Shaping a nanobody against ABC-three component system middle component 8

A glutamate stands on a strand of the target, in the middle of a site edged by helices, a loop and several more acidic side chains. The target is ABC-three component system middle component 8, from Bacillales, and the sequence shown may be just one domain of it. The binder is a nanobody of 112 residues. Every structure and outcome here is computed, so statements about binding are a model's predictions and not measurements.

Target sequence: MLIPHKYMNLEKSVLKMSGSIIEVFLNNKTIEFDYLFKIIERKYGIEIYELFIPSLSLLYCLGKINYIVEEDLLEWRNED

Starting nanobody: EVQLVESGGGLVQAGGSLRLSCVASGIDISNNKMAWYRQPPGNERDWVATIRPDSTGYADSVKGRFTVSRDNAKNTLYLQMNSLEPEDTATYYCWDKLYQIWGQGTLVTVSS

A model of the two together, with the target as the first chain:
């Protein structure tokens, strides 16, 4: 179901940022959380503060990334 | 001004050992989080080891074989690699969290 008012802009923005995060993982199997933040911040500026965690949460819920808590690393999840 | 330079890579037979160095200039690395990453030919870059002031961490694939250490007097990060396997063949990079900079890399080739 589409919600074509203000929530539609938020959903589009989260999907767009998630796509940019996926692009970073094309060359990185693992990456430092704060380094990924810096890469995405360069592209999205201040919007990162609202969108980054939801975008990561989407990818996590889709089974695309894991978080390695003790090292603060994000890992791309290839076919297991 | 700030620079990381890796060295110590080369060709080694499986089962062998190498020690990689990462010399820092323009910064004091004594209390920085630093890490080693590696990128196999044609593949993605992947985390290897991290050193913090009070701890170290290792990827499962290298635990027990690799040791990260730091010599504050020489401002140098090390990676001791033992029991090398062909799968360890990669360009190895050091990384510093504070400055978020990478070295140029040093190639390690492990032949069977």
């Amino acid at each position: 179901m589409l919600i074509p008012h203000k929530y539609m802009n938020l959903e589009k923005s989260v999907l767009k940022m998630s796509g940019s995060i996926i692009e970073v993982f094309l060359n990185n199997k693992t990456i430092e959380f704060d380094y990924l933040f810096k890469i995405i911040e360069r592209k999205y500026g201040i919007e990162i503060y609202e969108l980054f965690i939801p975008s990561l949460s989407l990818l996590y819920c889709l089974g695309k990334i894991n978080y390695i808590v003790e090292e603060d690393l994000l890992e791309w999840r290839n076919e297991d | 001004e700030v620079q990381l330079v890796e060295s110590g890579g080369g060709l080694v037979q499986a089962g062998g050992s190498l020690r990689l160095s990462c010399v820092a200039s323009g910064i004091d690395i004594s209390n920085n989080k630093m890490a080693w990453y590696r990128q196999p030919p044609g593949n993605e870059r992947d985390w290897v080891a991290t050193i913090r002031p009070d701890s170290t961490g290792y990827a499962d694939s290298v635990k027990g074989r690799f040791t990260v250490s730091r010599d504050n007097a020489k401002n140098t990060l090390y990676l001791q690699m033992n029991s090398l396997e062909p799968e360890d063949t990669a360009t190895y990079y050091c990384w510093d969290k504070l400055y978020q900079i990478w070295g140029q890399g040093t190639l390690v080739t492990v032949s069977s």

Residues are numbered sequentially along each chain, without an antibody numbering scheme. That central glutamate is target E32. In the starting model it forms a salt bridge with binder K33, accepts a hydrogen bond from binder Y37 and lies against binder W95. Nearby, binder R52 pairs with target E71, and binder K97 with target D34. The nanobody's framework also takes part: residues 44 to 47 run along target N27 to T30, and W102 rests on target Y35. Each mutant is compared with the parent, meaning the best design so far.

The first mutant combines Y58→H in CDR2 with W95→S in CDR3, and it is expected to hurt binding badly. Binder Y58 has no steady contact with the target, whereas W95 lays its broad indole ring against target E32. The mutant cannot be placed on the target with confidence. Shrinking that ring to a serine is the more obvious suspect, but this pair cannot separate the two replacements.

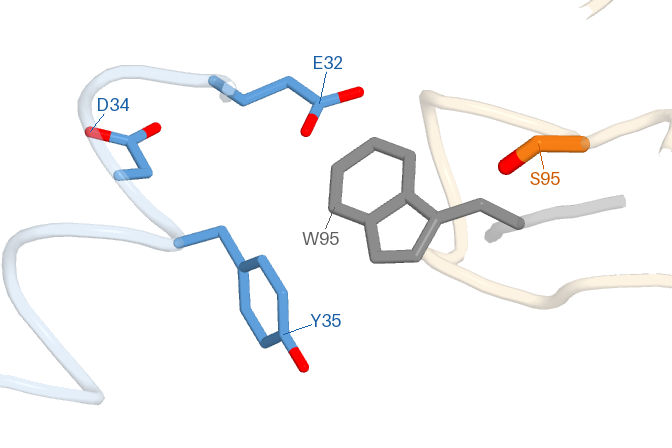
W95→S beside target E32, D34 and Y35, with the old side chain in gray, the new one in orange and the target's residues in blue. Each close-up shows one of several predicted models, with close polar atoms joined by dashes; the text follows the consensus of the predictions, so the two can differ.

K97→N, alone in CDR3, is expected to hurt a great deal. The parent's lysine forms a salt bridge with target D34, and the mutant has no reliable docked structure. Asparagine is shorter and neutral, so the likely cost is the loss of a positive charge that can reach the aspartate.

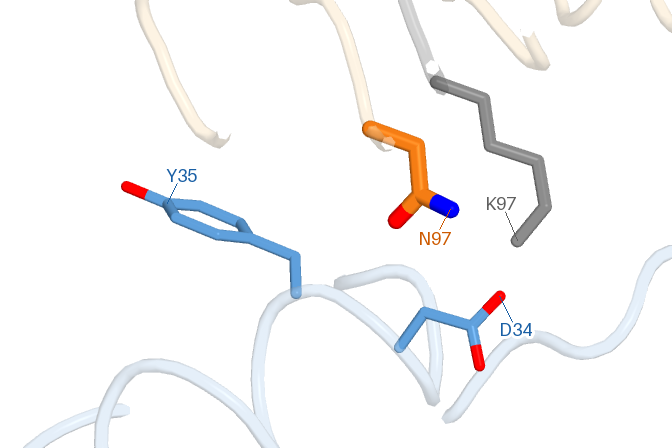
K97→N with target D34 and Y35.

With W95→H, the expected harm is again large. Histidine keeps an aromatic ring at this CDR3 position, yet the model no longer settles on a binding arrangement. A small, polar ring apparently cannot stand in for the surface that tryptophan presents to target E32.

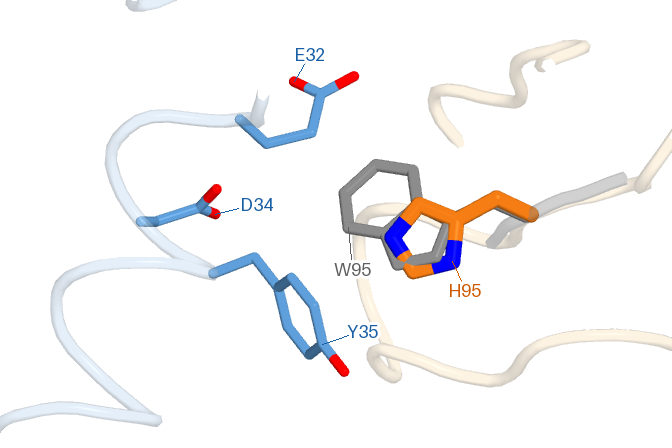
W95→H laid onto the parent's pose, near target E32, D34 and Y35.

Two CDR3 replacements, K97→H and Q100→V, are together expected to hurt. Binder H97 touches target D34 and hydrogen-bonds to it, in place of the lysine's salt bridge. V100 keeps the glutamine's contact with target K38 and adds target R42. The rest of the interface shifts too: binder K33 gains a salt bridge to D34 but loses its bond to the target E71 backbone, and binder W95 leaves target E32 as binder W47 and T50 meet it. The new contacts seem not to repay the old ones, though neither replacement can be blamed alone.

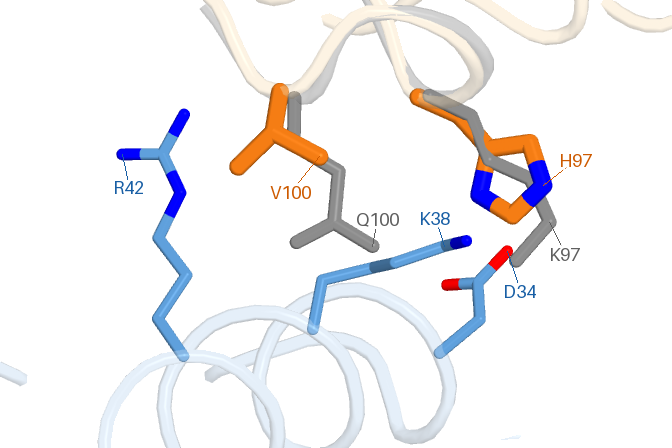
Q100→V and K97→H near target D34, K38 and R42, with the parent laid onto the mutant's pose.

Pairing K33→Y in CDR1 with G57→K in CDR2 is expected to hurt severely. In the parent, K33 links two parts of the target, the E32 side chain and the E71 backbone, while G57 only grazes E71. No trustworthy complex emerges for the mutant. Tyrosine cannot supply the salt bridge, and a long lysine may not fit where glycine sat, so either change could be responsible.

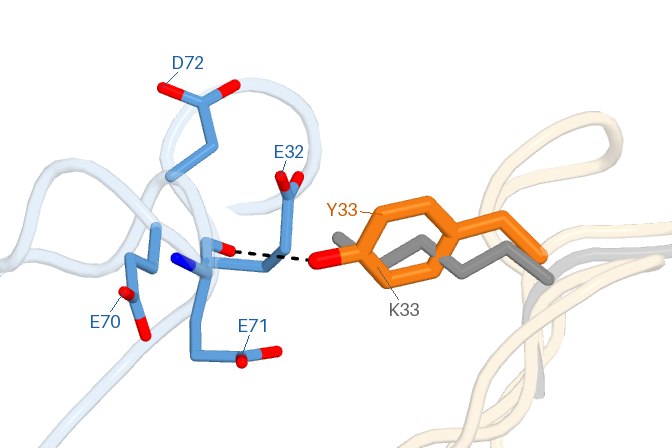
K33→Y among target E32, E70, E71 and D72.

Next come T50→P and R52→I, both in CDR2, and they are expected to hurt heavily. Binder T50 makes only glancing contact with target E71, but R52 forms a salt bridge with it. Isoleucine removes that charge, and proline, which has no backbone NH, may distort the start of CDR2. These remain inferences, since the mutant's position on the target is uncertain.

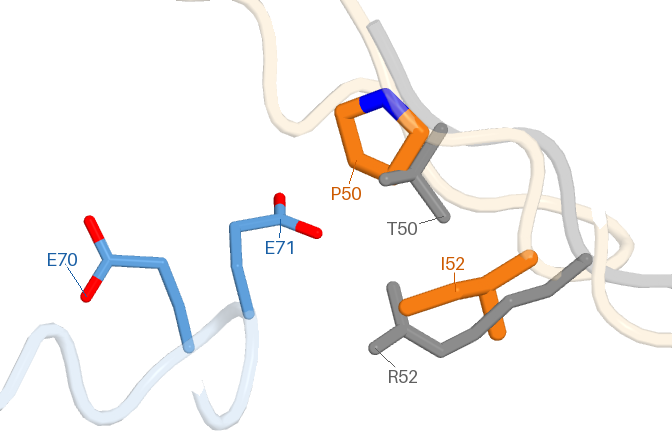
R52→I and T50→P laid onto the parent's pose, beside target E70 and E71.

W95→Q is expected to hurt sharply. Glutamine could in principle donate a hydrogen bond to target E32, where the tryptophan rests, but the model finds no convincing fit. This suggests that a polar partner for the glutamate is less useful here than a large, flat one.

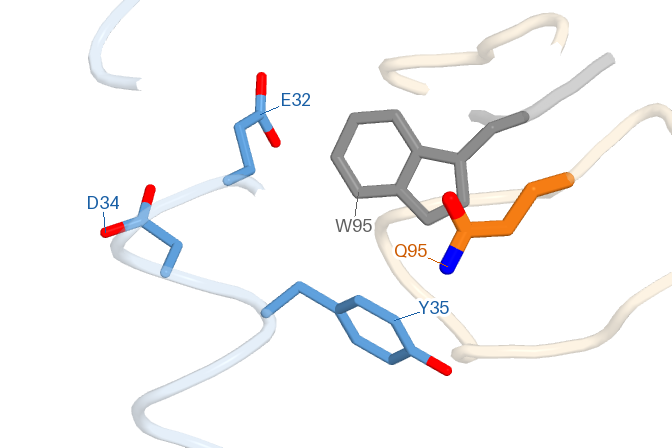
W95→Q with target E32, D34 and Y35.

The replacement W95→N is also expected to hurt greatly. Asparagine offers the same amide on a shorter stem, covering even less of the space beside target E32, and the binding mode is again unresolved. The parent is still the starting nanobody.

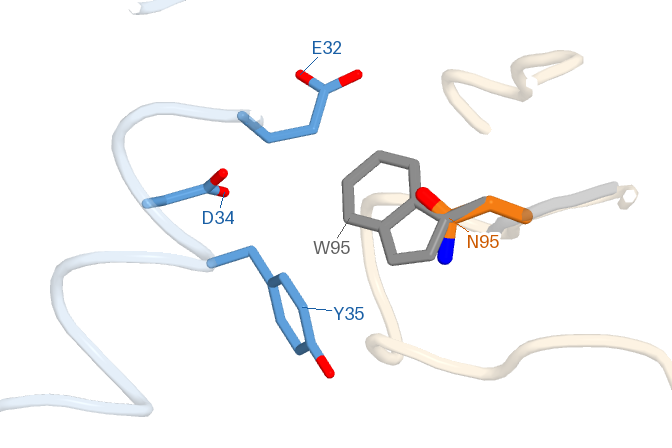
W95→N laid onto the parent's pose, with target E32, D34 and Y35.

G57→S in CDR2 is expected to help. Glycine, having no side chain, only brushes target E71, whereas serine reaches it with a hydrogen bond. A hydroxyl is a natural donor for a carboxylate and adds very little bulk. Because this is a single replacement, the gain can be assigned to it, and the mutant becomes the parent.

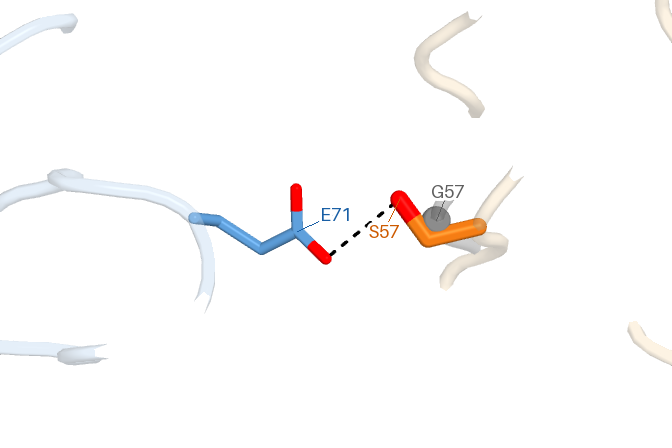
G57→S next to target E71.

When A35→M in CDR1 accompanies S57→M, the pair is expected to hurt considerably. Binder M57 leans on target E71 without the serine's hydrogen bond. At binder position 35, alanine's faint contact with target E32 gives way to equally faint ones with target E71 and L73. Two framework hydrogen bonds also disappear, from binder Y37 to target E32 and from binder Q39 to target N27. The added bulk may be nudging the surfaces out of register.

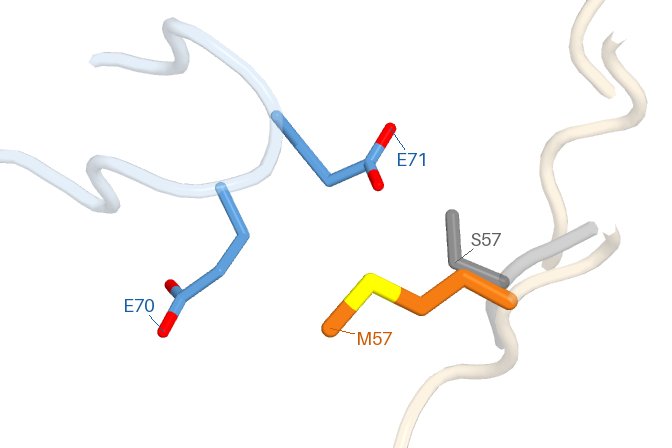
S57→M beside target E70 and E71.

T50→I in CDR2 and Q100→M in CDR3 are jointly expected to help. Isoleucine sits against target E71, which threonine hardly reached. Methionine keeps the contact with target K38 and extends it to target D34, and binder W47 now also lies against target T30. Charged side chains have nonpolar carbon stems, and covering those is a plausible source of the gain. The credit cannot be divided, and both replacements pass into the new parent.

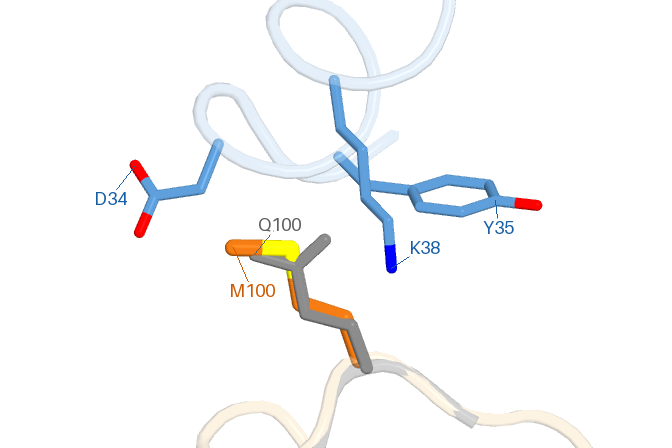
Q100→M with target D34, Y35 and K38.

The combination of R52→S and S57→R, which moves an arginine along CDR2, is expected to hurt. In the parent, R52 both pairs with target E71 and hydrogen-bonds to the target E70 backbone, while S52 makes no lasting contact. R57 does form a salt bridge with E71, but the serine's hydrogen bond is gone, as is the one from binder Y37 to target E32. Binder M100 picks up target Y35. The placement of the positive charge therefore seems to matter, beyond its mere presence.

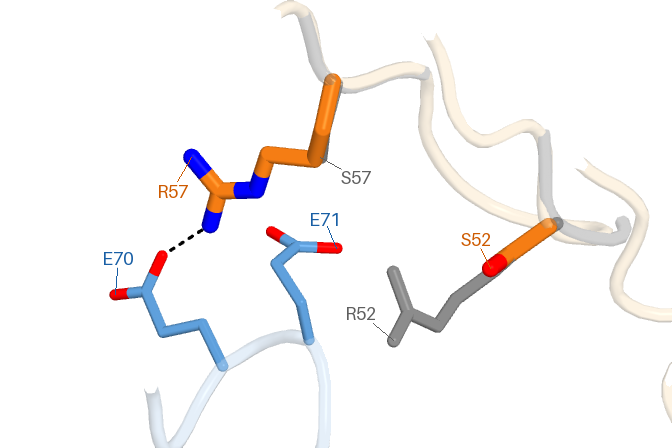
S57→R and R52→S near target E70 and E71.

Tried on the current parent, W95→N is expected to hurt just as it did before, by a wide margin. Here the tryptophan lies against both target E32 and Y35, and without it the nanobody has no dependable placement. The replacements gained in the meantime do not appear to make the ring dispensable.

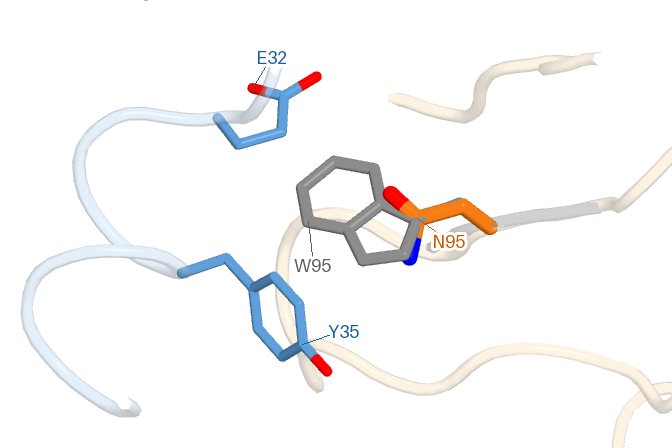
W95→N laid onto the parent's pose, next to target E32 and Y35.

R52→K in CDR2, made together with L98→E in CDR3, is expected to help. Lysine keeps both of the arginine's interactions, with the target E70 backbone and the E71 side chain. Neither leucine nor glutamate at binder position 98 touches the target steadily. The mutant even loses the hydrogen bond from binder Y37 to target E32 and a salt bridge that binder K97 had with target D72. The contacts do not explain this gain. Both replacements are carried forward.

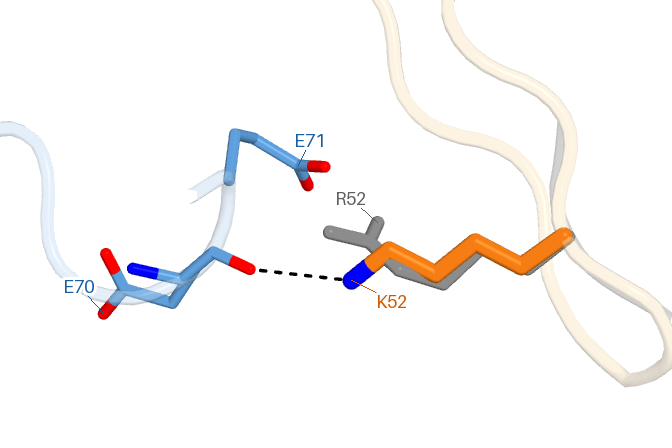
R52→K beside target E70 and E71.

Restoring two starting residues, K52→R and S57→G, is expected to hurt markedly. Arginine makes the same contacts as lysine with target E70 and E71, while glycine gives up the hydrogen bond to E71. That loss agrees with the earlier benefit of serine, although the arginine may share responsibility for so large a drop.

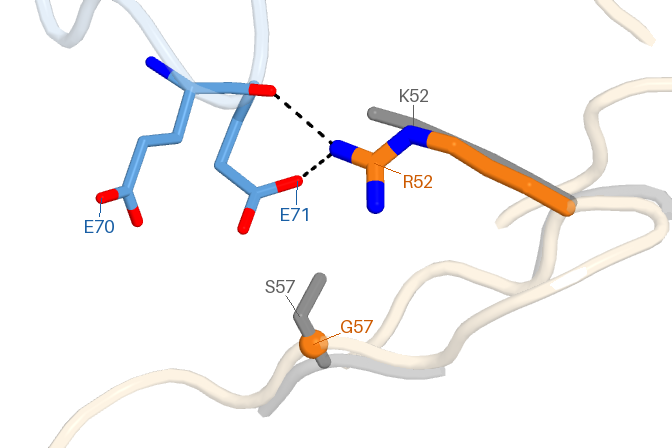
K52→R and S57→G with target E70 and E71.

On its own, S57→E is expected to hurt. The new glutamate presses against target E71, putting two negative charges close together where there was a hydrogen bond. Binder Y37 regains its bond to target E32, and binder K97 its salt bridge with target D72, but these apparently do not offset the repulsion. The parent keeps its serine.

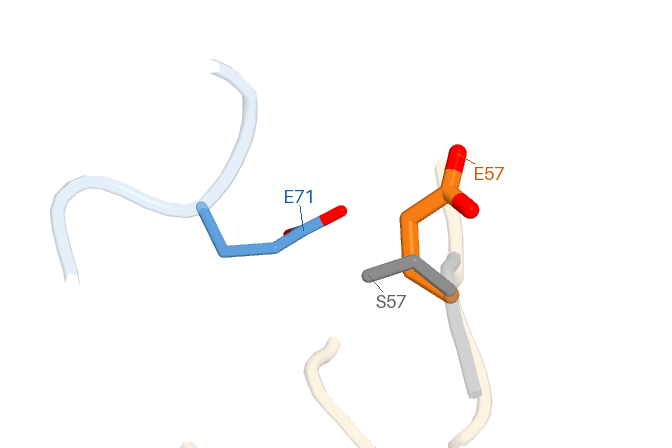
S57→E next to target E71.

The best design overall carries T50→I, R52→K, G57→S, L98→E and Q100→M. It is predicted to bind far better than the starting nanobody, with a confidently modelled interface.

Final nanobody: EVQLVESGGGLVQAGGSLRLSCVASGIDISNNKMAWYRQPPGNERDWVAIIKPDSTSYADSVKGRFTVSRDNAKNTLYLQMNSLEPEDTATYYCWDKEYMIWGQGTLVTVSS

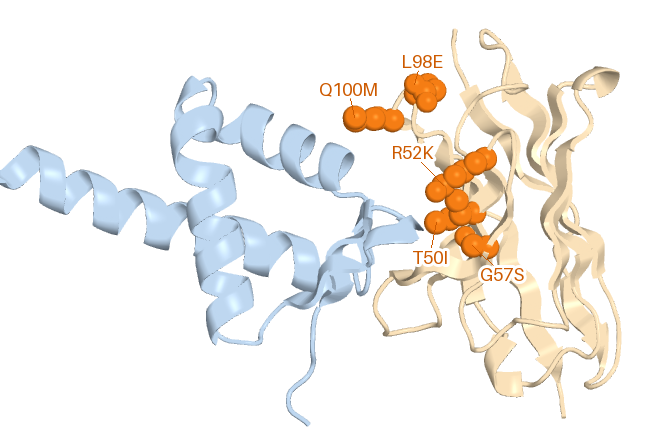
The whole final complex, with the target in pale blue, the binder in pale orange and the side chains that differ from the start as orange spheres.

For this target, the predictions favor positive charges placed precisely against its acidic residues: binder K33 at target E32, K97 at target D34, and K52 at target E71, where arginine makes the same contacts. They favor tryptophan at binder position 95, covering target E32 and Y35, and a small hydrogen-bond donor, serine, at position 57 facing target E71. Nonpolar I50 and M100 are favored as a pair, the first against target E71 and the second across target D34, Y35 and K38. The framework holds the rest of the modelled interface, with binder residues 44 to 47 along target N27 to T30 and binder W102 on target Y35, though none of these was varied.

The predictions argue against smaller polar residues at binder position 95, asparagine at 97 and a negative charge at 57. They also disfavor removing the charge at 33 or 52 and placing long side chains at 57, with the caution that those changes were made only alongside others.